Interviewer: The target is a flavin reductase like domain-containing protein from Hyphomicrobiales: MPPDDVELRRVFGHFATGVAVVTAQSGEGRAGVTVNSFSSLSLKPPLVLFSLTRSLRSLPVFLEAGRIGINILAAGQRDISHRFATMGADKWADTPLSVGPHGAILIDDALAHLECERHEAVDGGDHVILICRVLDVRANPGDPLMFYRGGYLPESGGRGGSTLGRSADRVTRARS

The starting nanobody is: EVQLVESGGGLVQAGGSLRLSCVASGIIPDNHVMAWYRQPPGNERDWVATIKNSKTNYADSVKGRFTVSRDNAKNTLYLQMNSLEPEDTATYYCWDLRRDIWGQGTLVTVSS

Predicted starting complex, target first:
């Protein structure tokens, strides 16, 4: 029997990741989506990738955009991660945003920013892999927001409350 | 509801100058990202310039030739375009990122 989706997501979640918000603007609109699928790919040329579910309503924006922003989130930015992982009208209004020197939409105070152009879109089954050429990078001091087994680190103990990010692993969050 | 209206486009010879205006029907806070985009005929919209809290950024193709500014008393964003080239021919749009509000555009044609 092939593994079911629940078991796949459970096992995949053992690979701890950072968290990023990817952003784009085109004639199709603007887009912003939380992913944990960011990966470096190449230094020469400078390439990175992330994947997006084919069901993502904003996928056409990413496929048409001339500039893609990749915003690696800092430890204090759980609310931004949650906001861009869920469908909702208020994610843009309450988020401090800038546009970088190469035209990418950037989230203020993120741990790192990459401004990219799309290099290639590759079939990845129920996802599209976006390979992007890096135009510029910037990093800030601080600790990363971490994602592990469906939740943020440090997760345990007396915080209380729920986060919608705990209901998704890296594969599932890329789909929203 | 805030609306944006661009003006100042027209026909100009290469090497010439134009100043575009984008008038907002209401206040645009300084911490909103305001931007100029352009759409050459038959092509996608390309980013041109951005202003937020007096910080400006420019696309490489226009850097040194174009200047974005704002006059908050008039709720107006400006794009000063100098040393115009035929490749600058496009419809120019003003954009408020936070509200996702675009103007209707103003056509700039640069003749050789």
């Amino acid at each position: 029997m092939p593994p079911d989706d629940v078991e796949l997501r459970r096992v995949f979640g053992h690979f701890a990741t950072g968290v990023a918000v990817v952003t784009a603007q085109s004639g199709e609109g603007r887009a912003g989506v939380t992913v944990n699928s960011f990966s470096s790919l190449s230094l020469k040329p400078p390439l990175v990738l992330f994947s997006l579910t084919r069901s993502l309503r904003s996928l056409p924006v990413f496929l048409e955009a001339g500039r893609i922003g990749i915003n690696i989130l800092a430890a204090g930015q759980r609310d931004i991660s949650h906001r861009f992982a869920t469908m909702g009208a208020d994610k843009w209004a309450d988020t401090p945003l800038s546009v970088g020197p190469h035209g990418a939409i950037l989230i203020d105070d993120a741990l790192a920013h990459l401004e990219c152009e799309r290099h290639e879109a590759v079939d990845g089954g129920d996802h599209v892999i976006l390979i992007c050429r890096v135009l510029d990078v910037r990093a800030n001091p601080g600790d990363p927001l971490m994602f592990y087994r469906g939740g943020y680190l440090p997760e345990s103990g007396g915080r209380g409350g729920s986060t919608l990010g705990r209901s998704a692993d890296r594969v599932t969050r890329a789909r929203s | 509801e805030v609306q944006l209206v661009e003006s100042g486009g027209g026909l100009v010879q290469a090497g010439g100058s134009l100043r575009l205006s984008c008038v907002a029907s209401g206040i645009i806070p300084d911490n909103h990202v305001m931007a100029w985009y352009r759409q050459p005929p038959g092509n996608e919209r390309d980013w041109v310039a951005t202003i937020k809290n007096s910080k400006t950024n420019y696309a490489d193709s226009v850097k040194g030739r174009f200047t974005v500014s704002r006059d908050n008393a008039k709720n107006t964003l400006y794009l000063q375009m100098n040393s115009l080239e035929p490749e600058d021919t496009a419809t120019y749009y003003c954009w408020d990122l936070r509200r996702d509000i675009w103007g209707q555009g103003t056509l700039v044609t640069v003749s050789s």

Where do they meet?

Designer: Mainly along the target's strand from Leu97 to Gly100, the loop after it, and nearby Gln25 and Arg30. The binder uses its CDR loops and several framework residues. All structures and outcomes here are computed, not measured. Numbering is sequential along each chain, with no antibody scheme.

Interviewer: What happens with N53G and N57Y in CDR2?

Designer: The binder's Asn53 has no lasting contact, while its Asn57 hydrogen-bonds to the backbone of target Val99 and rests against Gly100 and Pro101. The mutant is predicted to bind much more weakly. It finds no reliable placement, and neither swap can be singled out.

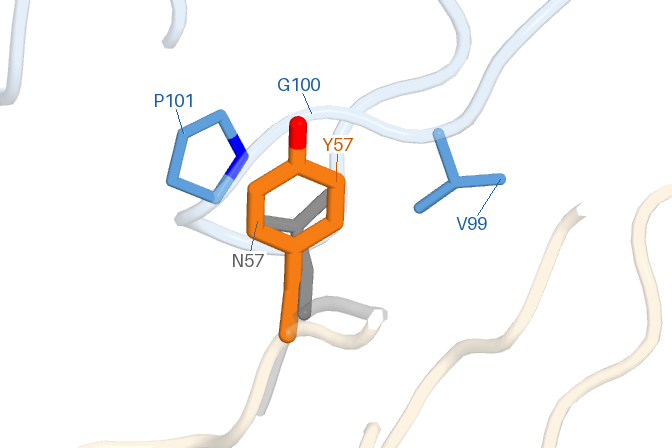
N57Y near target Val99, Gly100 and Pro101, with the old side chain gray, the new one orange and target residues blue. These views use one predicted model apiece and draw its polar contacts as dashes; a bond that most other predictions lack is treated as absent in the text.

Interviewer: And L97E in CDR3?

Designer: The binder's Leu97 lies against the target's own Leu97 and Ile105, and its backbone hydrogen-bonds to target Arg30. Glutamate is predicted to be very harmful, leaving no dependable complex. Burying a charge against hydrocarbon side chains is probably too costly.

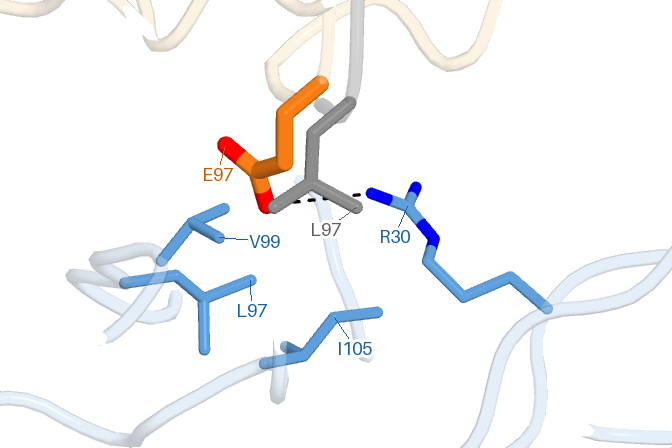
L97E with target Arg30, Leu97, Val99 and Ile105.

Interviewer: Suppose N53G and N57Y are joined by D100N?

Designer: That also alters the binder's Asp100, which leans on target Arg30. This is a far poorer predicted binder than the starting baseline. Its position is uncertain, so contacts offer no explanation.

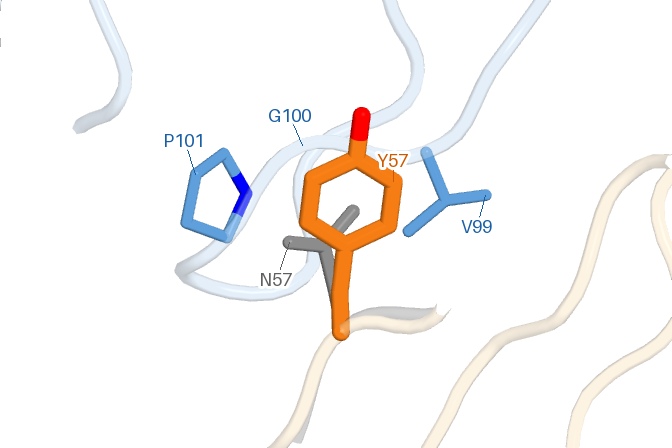
N57Y beside target Val99, Gly100 and Pro101.

Interviewer: What about just N57Y and D100N?

Designer: The old residues touch target Val99 to Pro101 and Arg30, respectively. By the model, the mutant is much less likely to bind, again without a settled placement. N57Y is common to all these combinations, which makes it a suspect in this background.

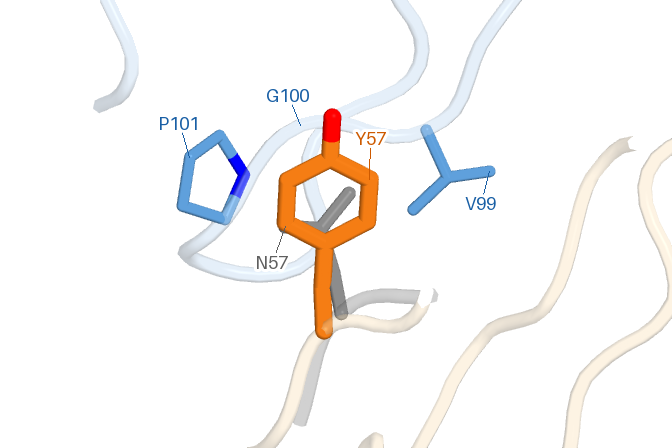
N57Y and target residues Val99, Gly100 and Pro101.

Interviewer: How about T50S with D100N?

Designer: The binder's Thr50 sits against target Val99, and its Asp100 against Arg30. The mutant is predicted to bind far more tightly and becomes the baseline. Ser50 and Asn100 keep those contacts. Target Glu28 now takes backbone hydrogen bonds from binder Asn100 and Trp102, and forms a salt bridge with binder Arg45. An amide can donate a hydrogen bond and avoids repelling glutamate, which may help, but the swaps share the credit.

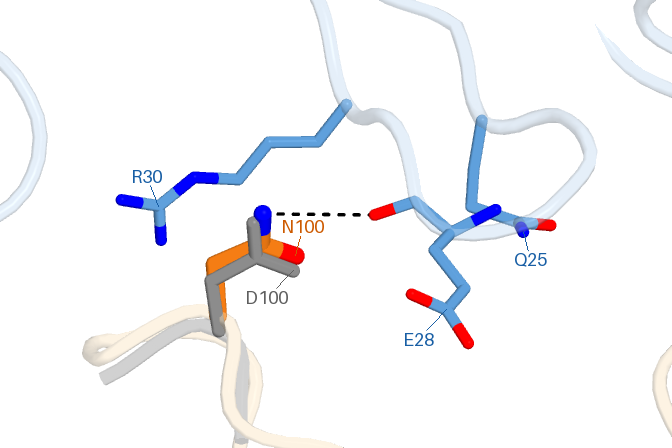
D100N with target Gln25, Glu28 and Arg30.

Interviewer: What do H32N and S50T do?

Designer: The binder's His32, in CDR1, has no regular partner, and its Ser50 touches target Val99. This is a poorer predicted binder. Asn32 stays unengaged and Thr50 still meets Val99, but binder Trp102 loses its bond to the target's Glu28 backbone. Threonine's extra methyl may shift the fit, though H32N could contribute.

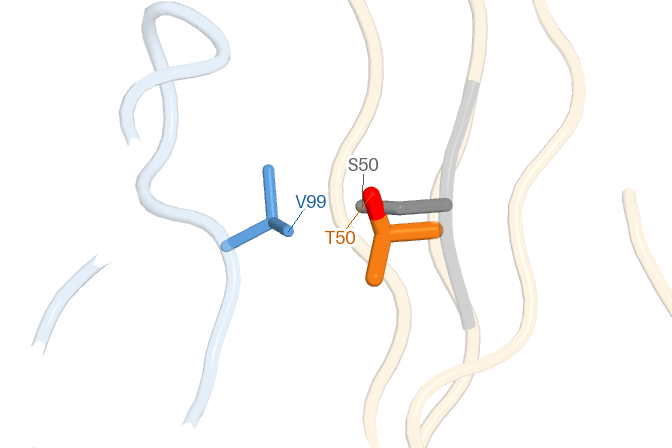
S50T beside target Val99.

Interviewer: And K52I?

Designer: The binder's Lys52 hydrogen-bonds to target Ser98 and the Leu97 backbone, and pairs with Asp108 in a salt bridge. The mutant is expected to be a much weaker binder. No credible complex emerges, presumably because isoleucine's side chain supplies neither charge nor hydrogen bonds.

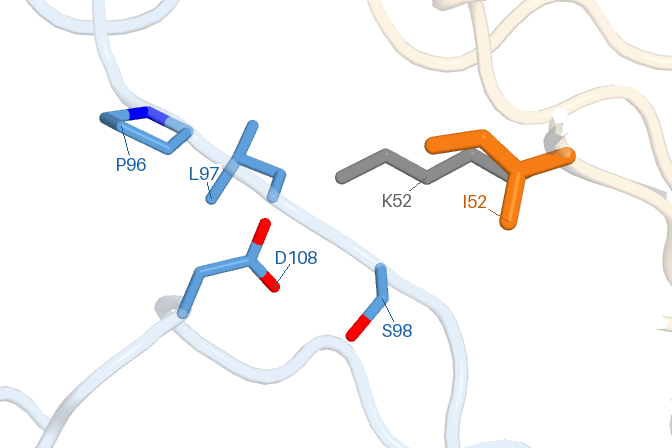
K52I with target Pro96, Leu97, Ser98 and Asp108.

Interviewer: What about V33A in CDR1?

Designer: The binder's Val33 presses on target Ser98 and Val99. The swap is predicted to be helpful and joins the baseline. Ala33 touches only Ser98, while binder Ser50 gains a hydrogen bond to the Val99 backbone. The smaller side chain may let the target strand settle closer.

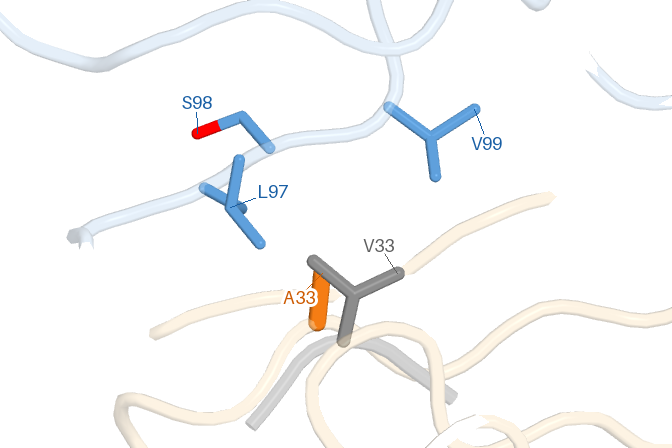
V33A with target Leu97, Ser98 and Val99.

Interviewer: How does N57Y do alone on this baseline?

Designer: The binder's Asn57 still bonds to the target's Val99 backbone and touches Gly100 and Pro101. The swap is predicted to be harmless, with no clear gain, so the baseline stays. Tyr57 gives up the bond but lies against Gly100 and Pro101, where ring packing may compensate. Its effect seems to depend on the surrounding residues.

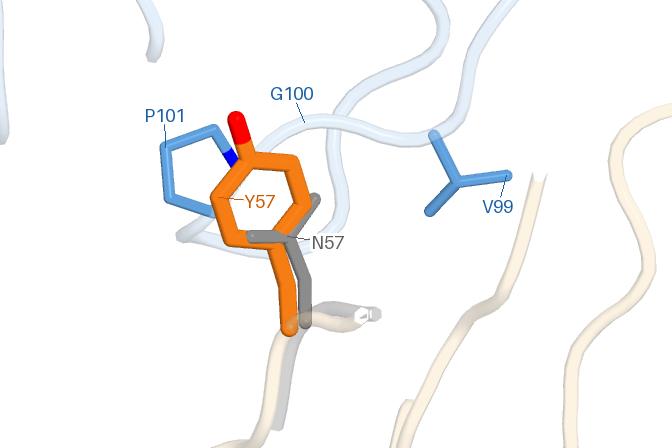
N57Y next to target Val99, Gly100 and Pro101.

Interviewer: And N57Y together with A33V?

Designer: That replaces both the binder's Asn57 and its Ala33, which touches target Ser98. The mutant is predicted to bind much more weakly. Tyr57 packs as before and Val33 reaches target Val99 again, but binder Ser50 loses its bond there. Binder Lys52 and Trp95 also stop packing against target Leu97 and Arg30, respectively. Since tyrosine alone is neutral, valine's bulk is the likely trouble.

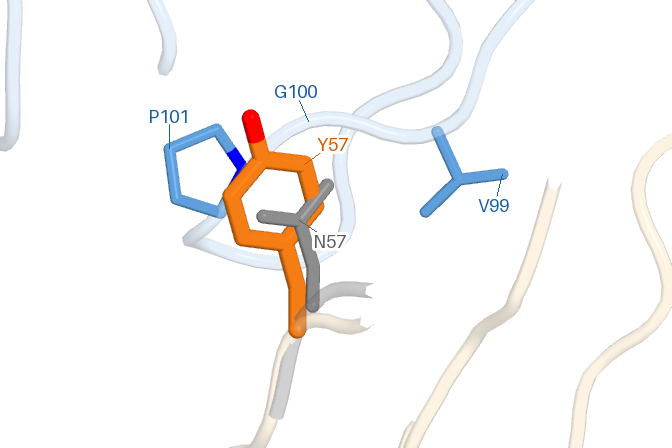
N57Y shown with target Val99, Gly100 and Pro101.

Interviewer: What comes of S50Q and N57H?

Designer: Binder Ser50 and Asn57 both hydrogen-bond to the target's Val99 backbone. The pair is predicted to be very harmful. Gln50 and His57 keep those bonds, yet His57 leaves target Gly100 and Pro101, binder Ala33 leaves Ser98, and binder Tyr37 leaves Gln25. The larger side chains may prop the surfaces apart.

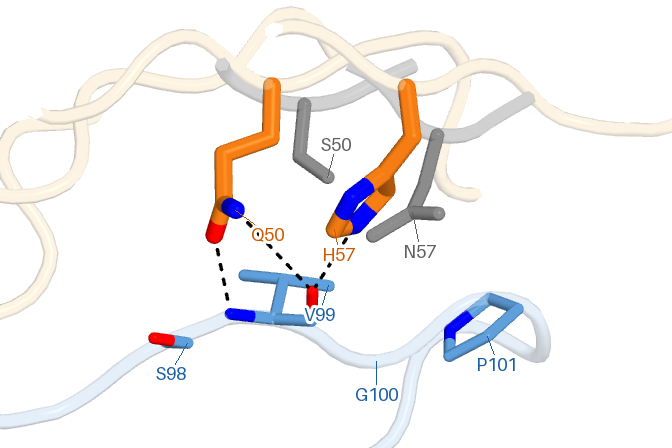
N57H and S50Q with target Ser98, Val99, Gly100 and Pro101.

Interviewer: What about K52Q with Y58W?

Designer: The binder's Lys52 engages target Leu97, Ser98 and Asp108, whereas its Tyr58 only grazes Pro101. By the model, this mutant is far less likely to bind. Gln52 merely rests on Ser98, and binder Ser50 and Asn57 lose their bonds to Val99. Trp58 remains peripheral, so losing lysine's charge and reach is the likelier cause.

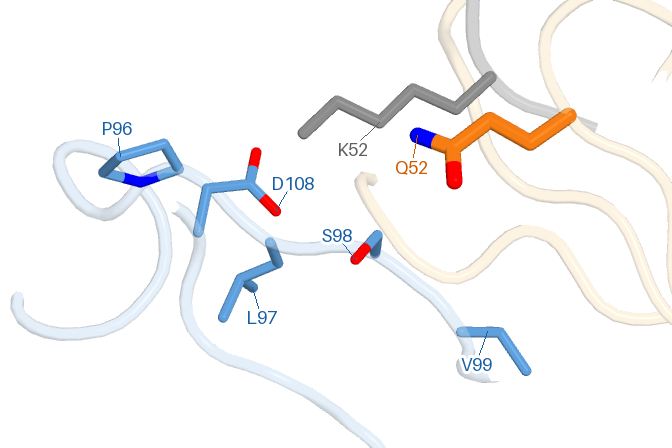
K52Q with target Pro96, Leu97, Ser98, Val99 and Asp108.

Interviewer: And H32D, T56K and N57Y together?

Designer: Binder His32 and Thr56 have no persistent contacts, and its Asn57 holds target Val99 to Pro101. This is a better predicted binder and becomes the baseline. Asp32 and Lys56 stay unengaged, while Tyr57 covers Gly100 and Pro101. Binder Arg98 gains a bond to the target's Trp92 backbone, although binder Ser50 loses its bond to Val99. Tyrosine alone is neutral, so the new charges may matter, but direct contacts don't show how.

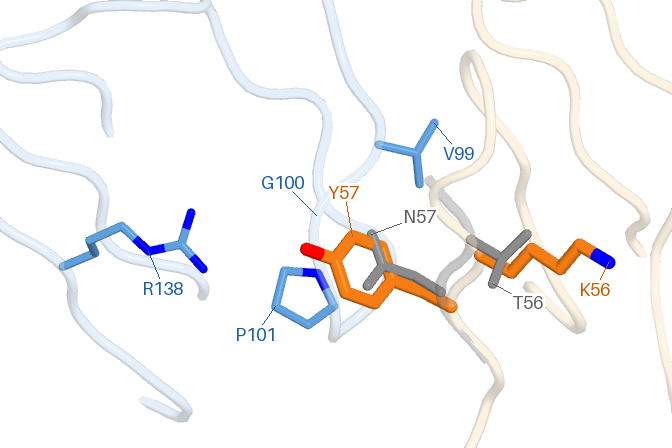
N57Y and T56K with target Val99, Gly100, Pro101 and Arg138.

Interviewer: How do S50T and R99Y fare?

Designer: The binder's Ser50 rests on target Val99, and its Arg99 just brushes Arg30. The mutant is expected to be a far weaker binder. Thr50 keeps its contact and Tyr99 finds no stable partner. In the framework, Tyr37, Arg45 and Trp47 lose interactions with target Gln25, Glu28 and Val99, respectively. Either swap might tilt the binder.

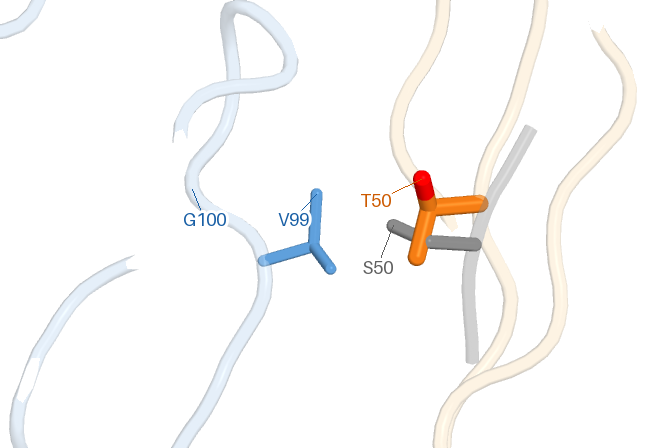
S50T near target Val99 and Gly100.

Interviewer: And S50Q with R99Y?

Designer: The same binder residues change, beside target Val99 and Arg30. This mutant, too, is predicted to bind much more weakly. Gln50 hydrogen-bonds to the backbone of target Val99 and Gly100, but Tyr99 is unengaged and the same framework interactions vanish. New hydrogen bonds apparently cannot repay a disturbed fit.

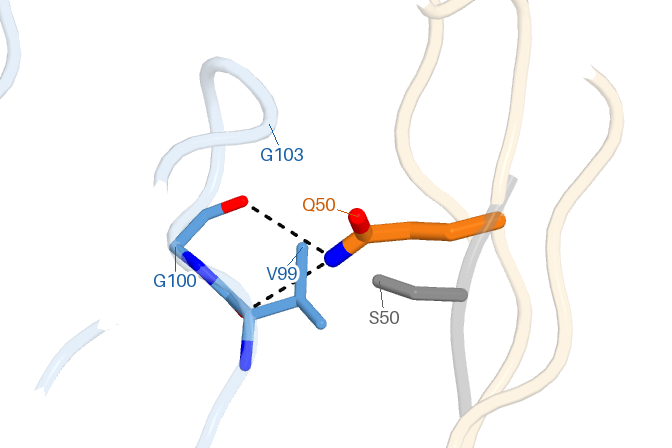
S50Q with target Val99, Gly100 and Gly103.

Interviewer: What about L97M, R99Q and N100Q in CDR3?

Designer: The binder's Leu97 nestles against target Leu97, Ser98 and Ile105. Its Arg99 skims Arg30, and its Asn100 touches Arg30 and bonds to the Glu28 backbone. The combination is predicted to be very harmful, with no trustworthy placement. Methionine is still hydrophobic and glutamine still an amide, so shape and length may matter, though no single swap can be blamed.

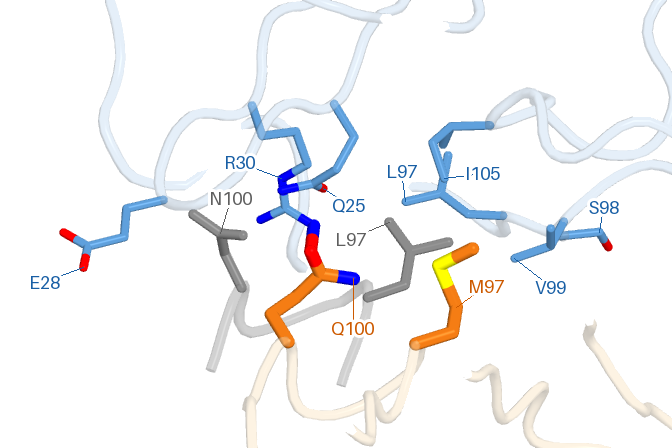
L97M and N100Q with target Gln25, Glu28, Arg30, Leu97, Ser98, Val99 and Ile105.

Interviewer: And Y57D, Y58K and R99Y?

Designer: The binder's Tyr57 covers target Gly100 and Pro101, while its Tyr58 and Arg99 lightly touch Pro101 and Arg30, respectively. This is a poorer predicted binder. Asp57 reaches only Pro101, Lys58 and Tyr99 stay marginal, and binder Arg98 loses its bonds to target Trp92 and Thr95. Both reduced packing and a shifted CDR3 could contribute.

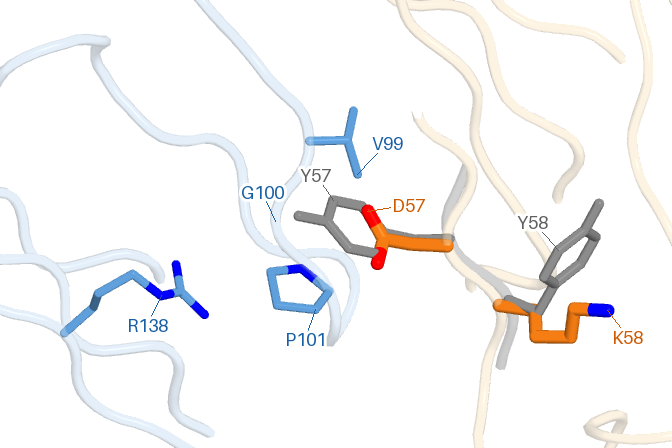
Y57D and Y58K with target Val99, Gly100, Pro101 and Arg138.

Interviewer: What do D32T, R98K and N100D give?

Designer: The binder's Asp32 has no steady partner. Its Arg98 hydrogen-bonds to the backbone of target Trp92, Ala93 and Thr95, and its Asn100 to that of Glu28. The mutant is expected to be a weaker binder. Thr32 stays unengaged, Lys98 and Asp100 keep their Arg30 contacts, and all those backbone bonds disappear. Lysine probably cannot mimic arginine's broad array of donors, and aspartate's side chain offers none.

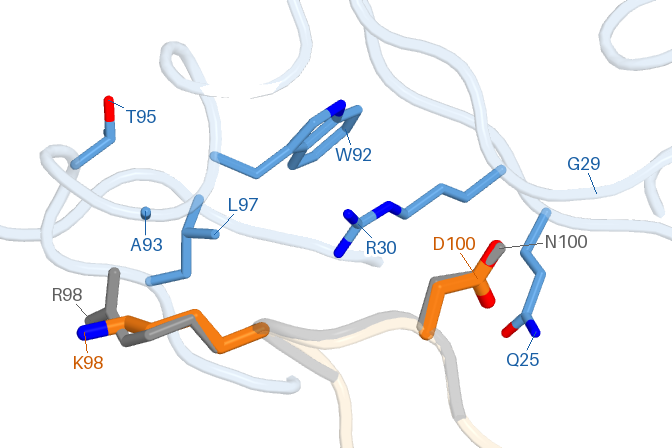
R98K and N100D with target Gln25, Gly29, Arg30, Trp92, Ala93, Thr95 and Leu97.

Interviewer: Which design comes out best overall?

Designer: The one carrying H32D, V33A, T50S, T56K, N57Y and D100N. It is predicted to bind far more tightly than the start, with a confidently modelled interface: EVQLVESGGGLVQAGGSLRLSCVASGIIPDNDAMAWYRQPPGNERDWVASIKNSKKYYADSVKGRFTVSRDNAKNTLYLQMNSLEPEDTATYYCWDLRRNIWGQGTLVTVSS

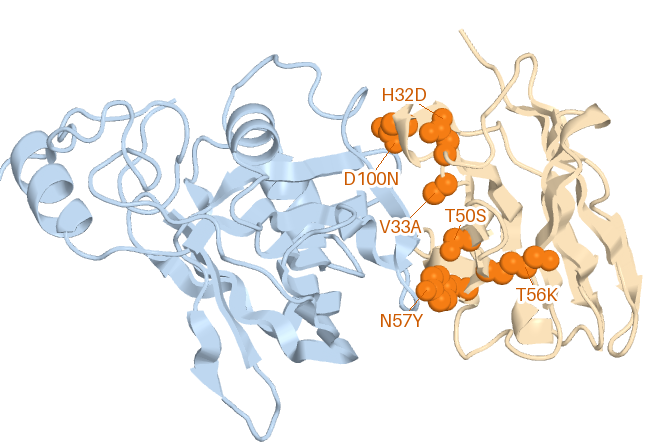
The whole final complex, with the target pale blue, the binder pale orange and side chains that differ from the start as orange spheres.

Interviewer: So what does this target want from a binder?

Designer: The predictions favor small residues facing its Ser98 and Val99, namely binder Ala33 and Ser50. With those present, asparagine or tyrosine at 57 suits target Gly100 and Pro101. They favor binder Lys52 for target Asp108, and binder Leu97 for the hydrophobic patch of target Leu97 and Ile105. Exposed target backbone appears to want donors: binder Arg98 for the Trp92 loop and Asn100 for Glu28. In the framework, Tyr37, Trp95 and Trp102 surround target Gln25, Arg45 pairs with Glu28, and Trp47 covers Val99 and the loop beyond.

The predictions argue against valine at binder position 33, an uncharged residue at 52 and an acid at 97. Enlarging Ser50 or replacing Arg99 also looks unfavorable, though those changes only come alongside other swaps.